# Designing an antibody Fv against a Clostridium DUF4314 protein

A tryptophan on a β-strand stands out at this site on a DUF4314 domain-containing protein from Clostridium, with a proline-rich loop and a glycine-rich turn nearby. All structures and binding effects described here are computed, and none has been measured.

Target sequence: MGKSMREQVEQARREFPPGTRIRLIRMVPPEPQPVEPGTMGTVRSVDGGANVWVNWDNGRSGIAVIYGVDEFVKIEEEKE

Starting Fv: VH: QVQLVQSGAEVKKPGASVKVSCKASGYSFTDQIIHWVRQAPGQGLEYMGWILARNGRANYAQKFQGRVTMTRDTSISTVYMEVRRLRSDDTAVYYCATGRVPPAVWGQGTLVTVSS VL: DIVMTQSPSSLSASVGDRVTITCRASQNVDINLHWYQHEPGKAPKLLIYAANNLYGGVTSRFSGSGSGTDFTLTISTLQPEDFATYYCLQGYGFPATFGGGTKVDIK

A model of the two together, with the target as the first chain:
């Protein structure tokens, strides 16, 4: 039996609290106007669907990454 | 371009099960999330859940938990959605759709009619 | 579940009119709000994603605005092909939920 959505959300929130720095590796499901691989951003929140909303360093908004689906990594460097 | 093609219409009796297929082409199947949405006659759209094609992990709306199972067969780029213990209020057009946030490309729909 | 209240439930308008449809969420959905057009016998068509982003290939007559709980879809100059039912969808919570729909009739 796989994890419940509640468990997935709780795990994502522990791993990606607001302020976490990330780097995008790949947006897995297709997106017509994707954020470019390698782009860094700062987590703003994790919603109840396990979507990780990000303030991208390139100024893009309106694009979340999906916990357990998209490929992205936490980075330990702080924004300048 | 992704295209989603669904299996044909079904007529079922209460208590039976139905398994609707959704075949993807045009993109790598394992990169996709497949969502399922239904529309009962005269009603609006109702979200059912999603399955990740890469590993088969699925998430179901609470209303459908325990009666709906989503599976996939990567060798034929196909997702299945099964509804068990059918009731007359499960009569609907069932859609599969893919896209990250939100679903963007939709199958043509599959009418499932449940009548005694 | 997050409830999406869509208004009006139906409207009639003339070709050339500006049409405005609203959705209100029962709780904050940030910008995770999307708009679909649905014609009978066809699959739904994504118009606007993440509140105000026009999906590729969709005519610029459609636009979206709002954040948080209040959202608007605007059709700037209604055309005969815009006769359809329009739905908002929030994806912020799980499950995602649709509004009740707005049927647009052209007169």
């Amino acid at each position: 039996m796989g994890k419940s959505m509640r468990e997935q959300v709780e795990q994502a929130r522990r791993e990606f609290p607001p302020g976490t720095r990330i780097r995008l590796i790949r947006m897995v499901p297709p997106e017509p106007q994707p954020v470019e691989p390698g782009t860094m951003g700062t987590v703003r929140s994790v919603d109840g669907g396990a979507n990780v909303w990000v303030n991208w360093d390139n100024g893009r908004s309106g694009i979340a990454v999906i916990y357990g689906v998209d490929e992205f990594v936490k980075i330990e460097e702080e924004k300048e | 371009q992704v295209q989603l093609v669904q299996s044909g219409a079904e007529v079922k009796k209460p208590g039976a099960s139905v398994k609707v297929s959704c075949k993807a082409s045009g993109y790598s199947f394992t990169d996709q999330i497949i969502h399922w949405v239904r529309q009962a006659p005269g009603q609006g759209l109702e979200y059912m859940g999603w399955i990740l094609a890469r590993n088969g992990r699925a998430n179901y709306a609470q209303k459908f938990q325990g009666r709906v199972t989503m599976t996939r067969d990567t060798s034929i780029s196909t997702v299945y959605m099964e509804v068990r213990r059918l009731r007359s209020d499960d009569t609907a057009v069932y859609y599969c759709a893919t896209g990250r946030v939100p679903p963007a490309v939709w199958g043509q729909g599959t009418l499932v009619t449940v009548s005694s | 579940d997050i409830v999406m209240t869509q208004s009006p439930s139906s409207l009639s308008a003339s070709v050339g009119d500006r049409v405005t449809i609203t959705c209100r969420a029962s709780q904050n959905v940030d910008i995770n709000l999307h708009w679909y057009q649905h014609e009978p016998g066809k699959a739904p068509k994504l118009l606007i994603y993440a509140a105000n982003n026009l999906y590729g290939g969709v005519t610029s007559r459609f636009s979206g605005s709002g954040s948080g709980t209040d959202f608007t879809l605007t059709i700037s100059t209604l055309q005969p092909e815009d006769f359809a039912t329009y739905y908002c969808l929030q994806g912020y919570g799980f499950p995602a939920t649709f509004g009740g729909g707005t049927k647009v009739d052209i007169k």

Numbering runs sequentially along each chain, not by an antibody scheme. Binder residues are marked VH or VL; unmarked residues, such as that tryptophan, Trp53, belong to the target. Each variant is compared with its parent, the best design up to that point.

## Variant 1

What does VH R57W + VL Y92K do?

Prediction: Binding is about unchanged in the model, so the parent stays. In CDR-H2, VH Trp57 rests against Lys3 and Gln8, where arginine made little contact. In CDR-L3, VL Lys92 trades tyrosine's packing on Asp47 for a hydrogen bond to Ser45, keeping the backbone bond to Gly48 but not Gly49. Other contacts with Met5, Gln8 and Pro29 disappear, so gains and losses may cancel.

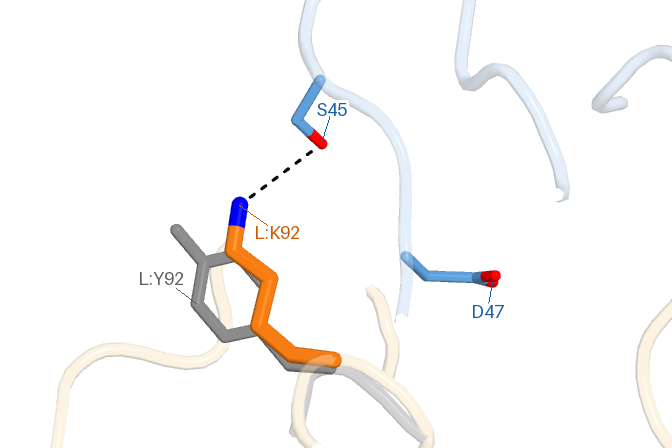
VL Y92K near Ser45 and Asp47, with the old binder overlaid on the new pose; close-ups show the old side chain gray, the new one orange and target residues blue. Throughout, dashed lines are the polar contacts of just the one model drawn; the text counts only contacts that most of the models share.

## Variant 2

How does VL Y49F + VL G93F compare?

Prediction: The pair is about as likely to bind as the parent, by the model, and is not kept. Without its hydroxyl, framework residue VL Phe49 gives up a hydrogen bond to Gln33 and lies against Ile63. VL Phe93 in CDR-L3 only grazes Gly48, while VH Arg100 gains a salt bridge to Glu31.

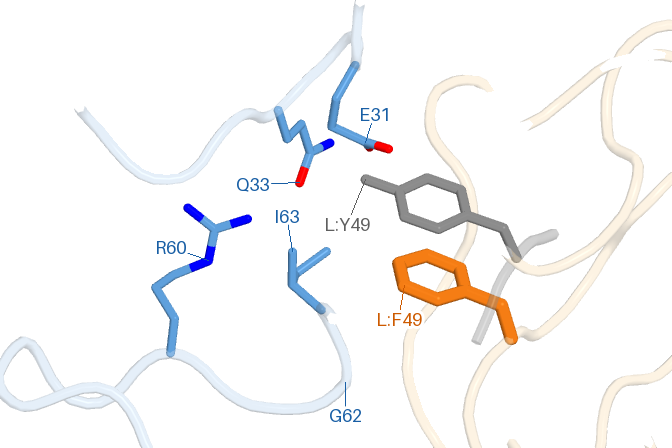
VL Y49F with Gln33, Arg60 and Ile63.

## Variant 3

What follows from VL D30V + VL A50P?

Prediction: The pair is predicted to weaken binding greatly and is dropped. The model cannot place the variant reliably. In the parent, VL Asp30 in CDR-L1 forms a salt bridge with Arg44, which valine cannot do. VL Ala50 sits against Gly62, where proline might distort CDR-L2. Either substitution could be responsible.

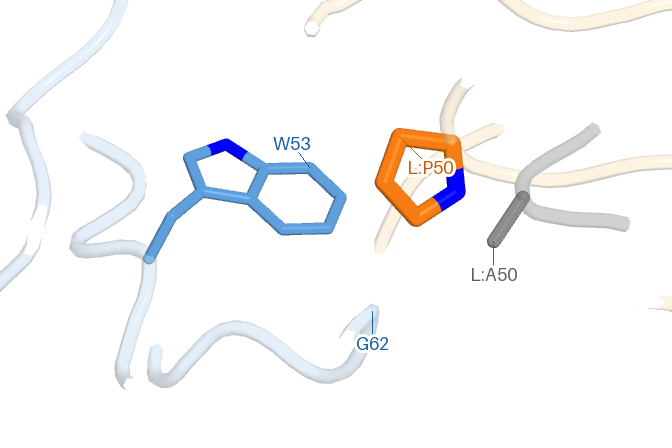
VL A50P beside Trp53 and Gly62.

## Variant 4

What about VL G93F alone?

Prediction: It is predicted to strengthen binding and becomes the parent. The ring hardly touches Gly48, so direct contact does not explain the gain. Replacing a flexible glycine may steady CDR-L3, and VL Tyr49 gains a hydrogen bond to Arg60. The comparison suggests that VL Y49F offsets this benefit in variant 2.

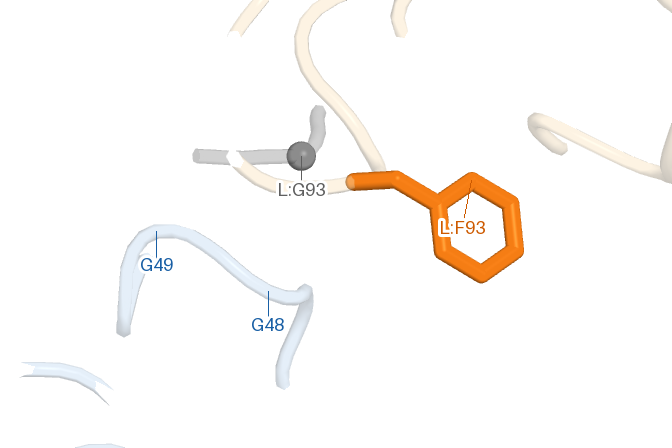
VL G93F near Gly48 and Gly49.

## Variant 5

What is the effect of VL Y92I?

Prediction: The variant is far less likely to bind, by the model, and the parent stays. No dependable pose emerges. VL Tyr92 lies against Asp47 and bonds to Gly48 through its backbone. Since lysine is tolerated here in variant 1, the trouble may be isoleucine's branching next to that backbone rather than loss of the ring.

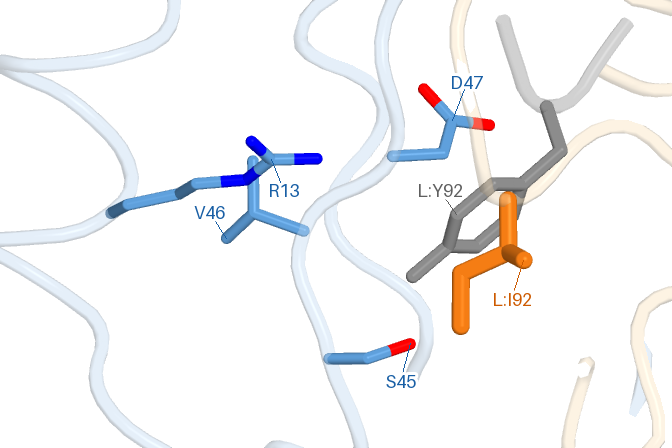
VL Y92I with Ser45, Val46 and Asp47.

## Variant 6

How does VH R100Y + VL G56P fare?

Prediction: Modelled binding weakens sharply, and the pair is discarded. The new pose is uncertain, but the parent shows what is at stake. VH Arg100 in CDR-H3 lies along Met27, Pro29, Pro30, Glu31 and Ile66, bonds to the backbone of Pro29 and Ala64, and pairs with Asp70. Tyrosine lacks the charge for that role. VL Gly56 in CDR-L2 only brushes Gln33, though proline there could also do harm.

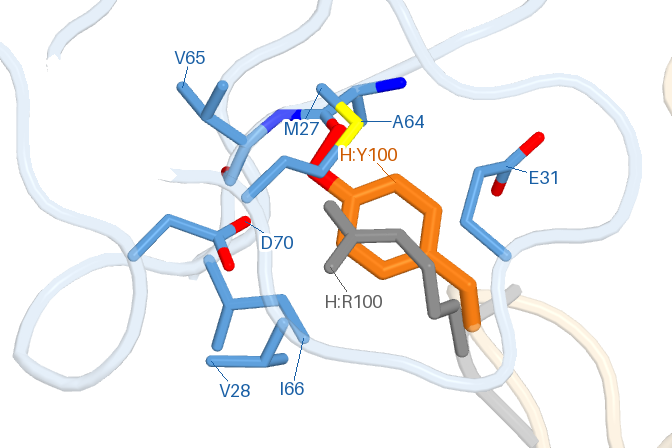
VH R100Y among Met27, Glu31, Ala64, Ile66 and Asp70.

## Variant 7

What happens with VL G91P?

Prediction: A large loss of binding is predicted, so glycine stays. VL Pro91 makes a backbone hydrogen bond with Gly48, where glycine had little contact. However, VL Asn32 shifts its hydrogen bond from Asp47 to Trp53, and VH Ile33 moves from Pro29 to Ile66. Proline's rigidity may force a poorer fit of CDR-L3.

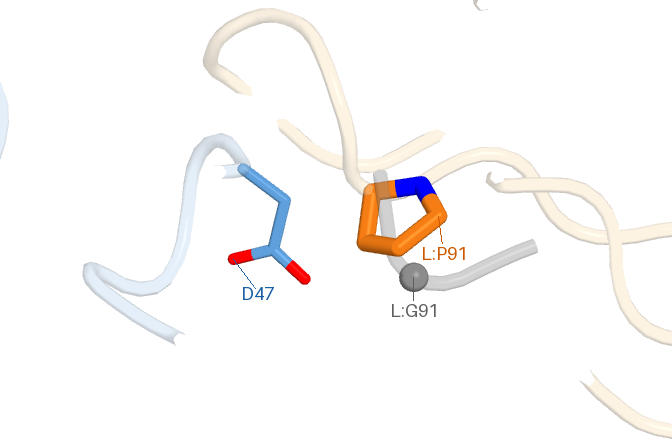
VL G91P next to Asp47.

## Variant 8

What comes of VH Q32L + VH W50R?

Prediction: The pair is predicted to strengthen binding greatly and is carried forward. In CDR-H1, VH Leu32 packs against Pro30, which glutamine scarcely reached; a nonpolar side chain suits a proline ring. VH Ile33 also gains contact with Val69. In CDR-H2, VH Arg50 gives up tryptophan's packing on Met5 and touches the target only lightly. This variant alone cannot divide the credit.

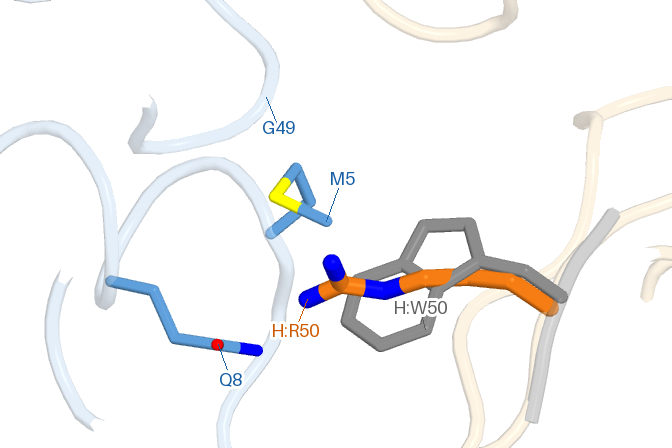
VH W50R near Met5, Gln8 and Gly49.

## Variant 9

Where does VH V101I + VL Y49V leave binding?

Prediction: The model sees little change, and the parent is retained. VH Ile101 in CDR-H3 keeps valine's contacts with Asn51 and Trp53 and also reaches Ile66. VL Val49 exchanges hydrogen bonds to Gln33 and Arg60 for packing on Gly62. Neighboring VL residues swap partners around Trp53, apparently without net benefit.

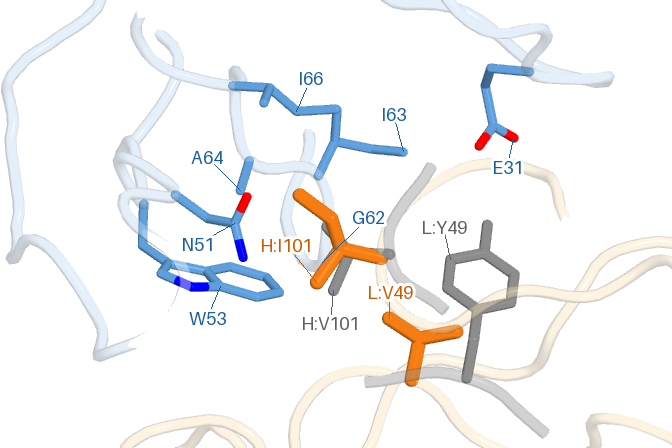
VH V101I + VL Y49V with Asn51, Trp53, Gly62 and Ile66.

## Variant 10

What does VH Y27R + VL Y49M change?

Prediction: This variant is less likely to bind, by the model, and is set aside. VH Arg27 in CDR-H1 preserves tyrosine's bond to the Val28 backbone and its contact with Pro30. VL Met49 loses the bonds to Gln33 and Arg60 without the packing that valine finds. That may explain the decline, but the substitutions are not tested separately.

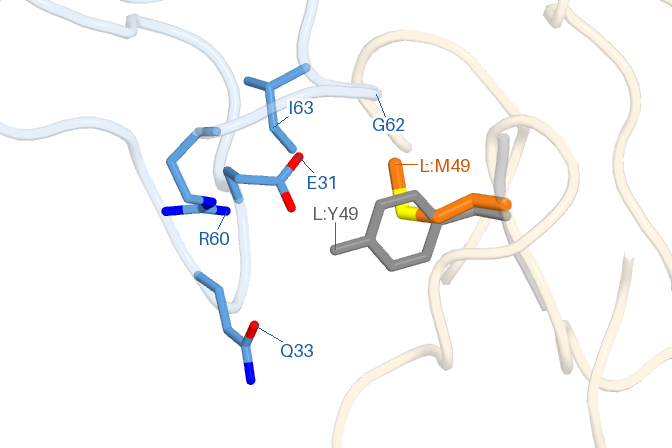
VL Y49M near Gln33, Arg60, Gly62 and Ile63.

## Variant 11

What if VH R50W restores the starting residue?

Prediction: The reversal is predicted to weaken binding, so arginine stays. VH Trp50 regains its packing on Met5, whereas arginine only skims Met5, Gln8 and Gly49. Arginine therefore contributes in this parent, although the contacts do not show why.

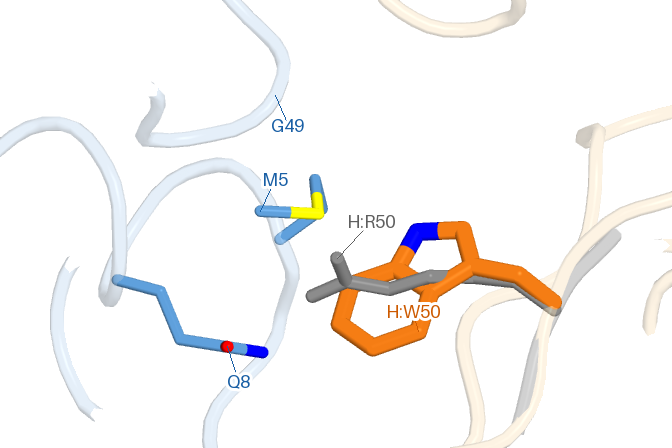
VH R50W with Met5, Gln8 and Gly49.

## Variant 12

What does VH N59L do?

Prediction: Computed binding falls, and the substitution is not kept. Leucine at this CDR-H2 position still touches Met5 but cannot make asparagine's hydrogen bond to Gln8. The polar amide seems to suit this spot better.

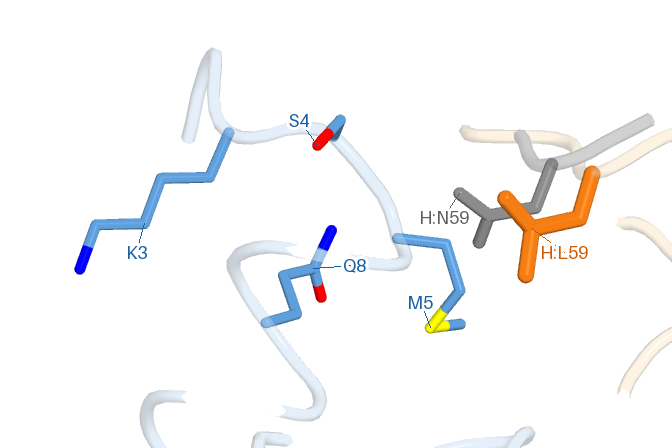
VH N59L beside Met5 and Gln8.

## Variant 13

How does VH G99K compare?

Prediction: It is predicted to weaken binding, leaving the parent in place. Glycine in CDR-H3 hardly meets Pro29, while lysine contacts Pro30 and forms a salt bridge with Glu31. Yet VH Tyr27 and VH Leu32 both lose Pro30, and VH Tyr27 loses its bond to Val28. The long side chain appears to displace more useful contacts.

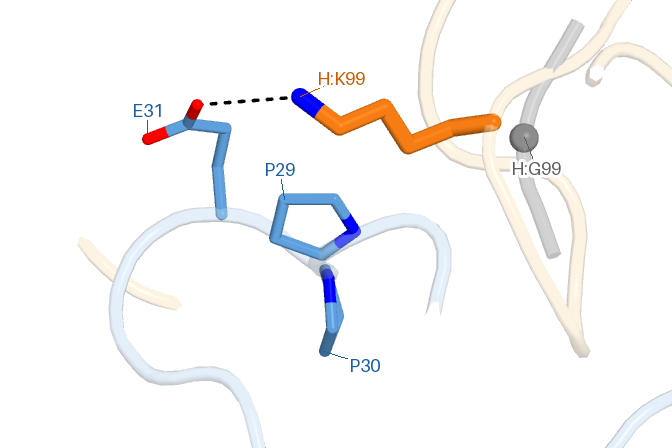
VH G99K with Pro29, Pro30 and Glu31.

## Variant 14

What follows from VH R100L + VH V101Y?

Prediction: By the model, this variant is much less likely to bind and is dropped. Its pose cannot be trusted. Leucine cannot supply VH Arg100's side-chain hydrogen bonds or salt bridge to Asp70, and tyrosine may crowd the space VH Val101 fills against Asn51 and Trp53.

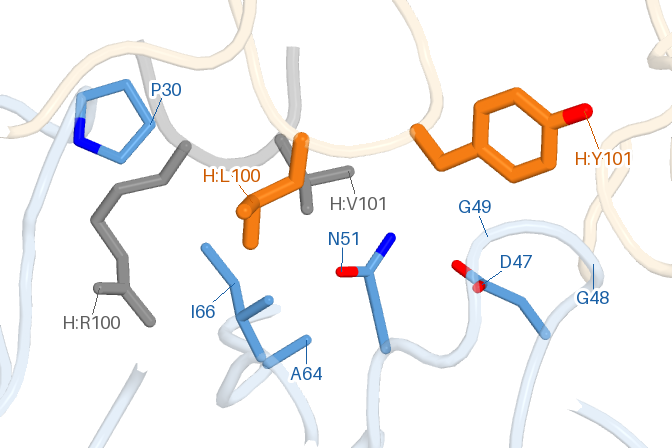
VH R100L + VH V101Y near Pro30, Asn51, Ala64 and Ile66.

## Variant 15

What is the effect of VH L32I?

Prediction: The model expects weaker binding, so leucine remains. Isoleucine holds no lasting contact with Pro30, and the VH Tyr27 bond to Val28 and VH Ile33 packing on Val69 are lost. The two isomers are similarly hydrophobic, which suggests that shape matters here.

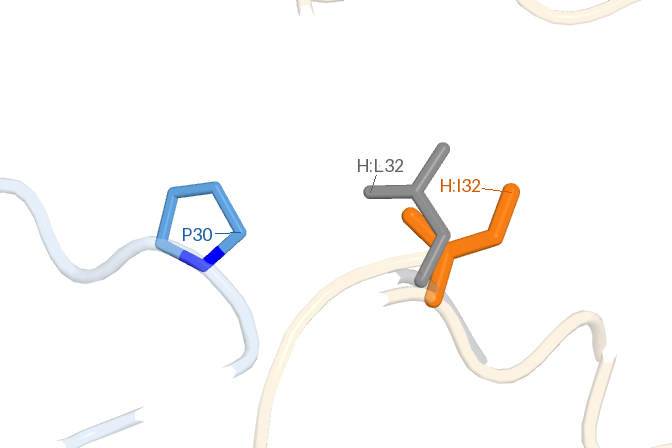
VH L32I beside Pro30.

## Variant 16

How does VH D31W + VH R100L fare?

Prediction: The pair is predicted to weaken binding severely and is discarded. VH Trp31 in CDR-H1 lies against Arg26 and Val28 but forfeits aspartate's salt bridge to Arg26. VH Leu100 retains only Glu31 from arginine's network, losing the Asp70 salt bridge. Both lost charge pairs may contribute.

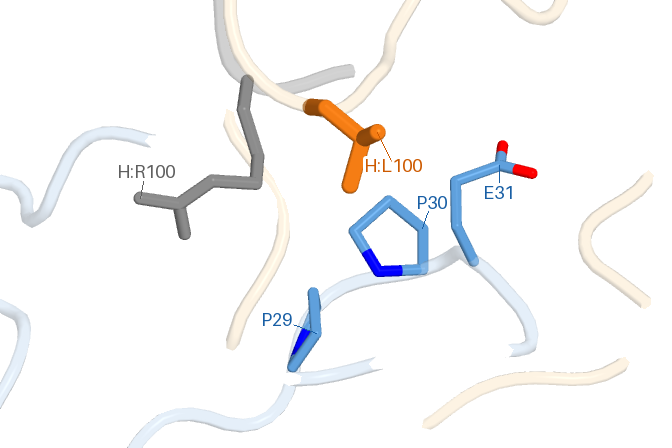
VH R100L near Pro29, Pro30 and Glu31, with the old binder overlaid on the new pose.

## Variant 17

What comes of VH R57N + VL Y49V?

Prediction: The variant is more likely to bind, by the model, and is carried forward. VL Val49 trades the Gln33 and Arg60 hydrogen bonds for packing on Trp53 and Gly62, while VH Val101 gains Ile66. VH Asn57, like the arginine before it, scarcely touches the target. Since VL Y49V gives no gain alongside VH V101I in variant 9, neither substitution can be credited alone.

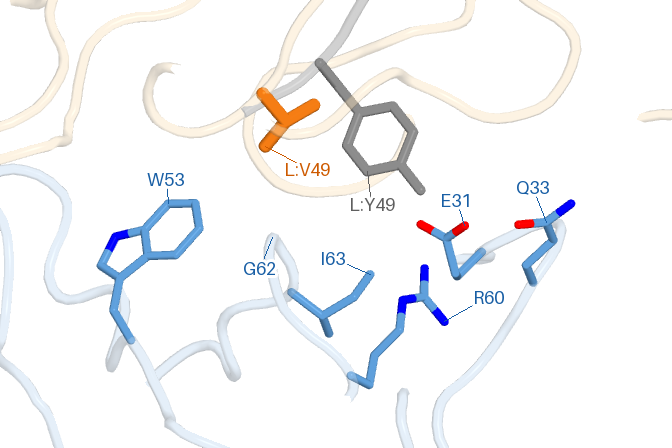
VL Y49V with Gln33, Trp53, Arg60 and Gly62.

## What this target wants

Variant 17 is the best design overall, carrying VH Q32L + VH W50R + VH R57N + VL Y49V + VL G93F. It is predicted to bind far more strongly than the start, with a confidently modelled interface.

Final Fv: VH: QVQLVQSGAEVKKPGASVKVSCKASGYSFTDLIIHWVRQAPGQGLEYMGRILARNGNANYAQKFQGRVTMTRDTSISTVYMEVRRLRSDDTAVYYCATGRVPPAVWGQGTLVTVSS VL: DIVMTQSPSSLSASVGDRVTITCRASQNVDINLHWYQHEPGKAPKLLIVAANNLYGGVTSRFSGSGSGTDFTLTISTLQPEDFATYYCLQGYFFPATFGGGTKVDIK

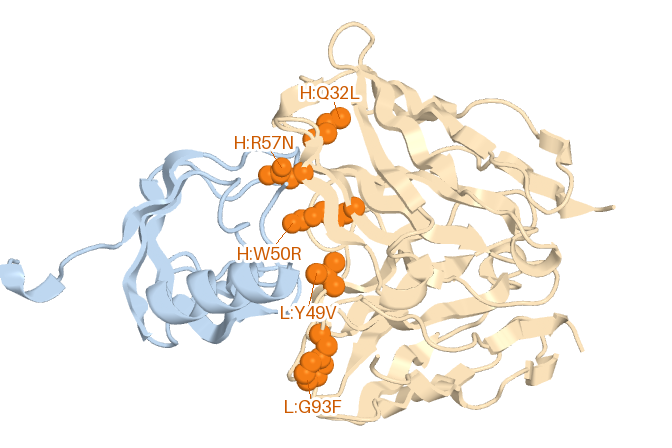
The final complex, with the target pale blue, the binder pale orange and side chains that differ from the start as orange spheres.

At the proline-rich loop, the predictions favor VH Leu32 against Pro30, with VH Tyr27 alongside and a small VH Gly99 leaving them room. VH Arg100 appears central, reaching from that loop to Asp70. Every variant replacing it fares far worse, though each also carries another substitution. The same caution applies to keeping VH Asp31 opposite Arg26 and VL Asp30 opposite Arg44.

Near Gln8, the predictions favor polar VH Arg50 and VH Asn59, both hydrogen-bonded to it in the final model. Around Trp53, the best design uses compact nonpolar side chains at VH Val101, VL Val49 and VL Ala50. At the glycine-rich turn, the model prefers VL Gly91, VL Tyr92 and VL Phe93, with backbone bonds from the first two to Gly48.

The predictions argue against proline at VL 91, isoleucine at VL 92 or VH 32, tryptophan at VH 50, leucine at VH 59, and lysine at VH 99, whose new salt bridge comes at the expense of packing on Pro30.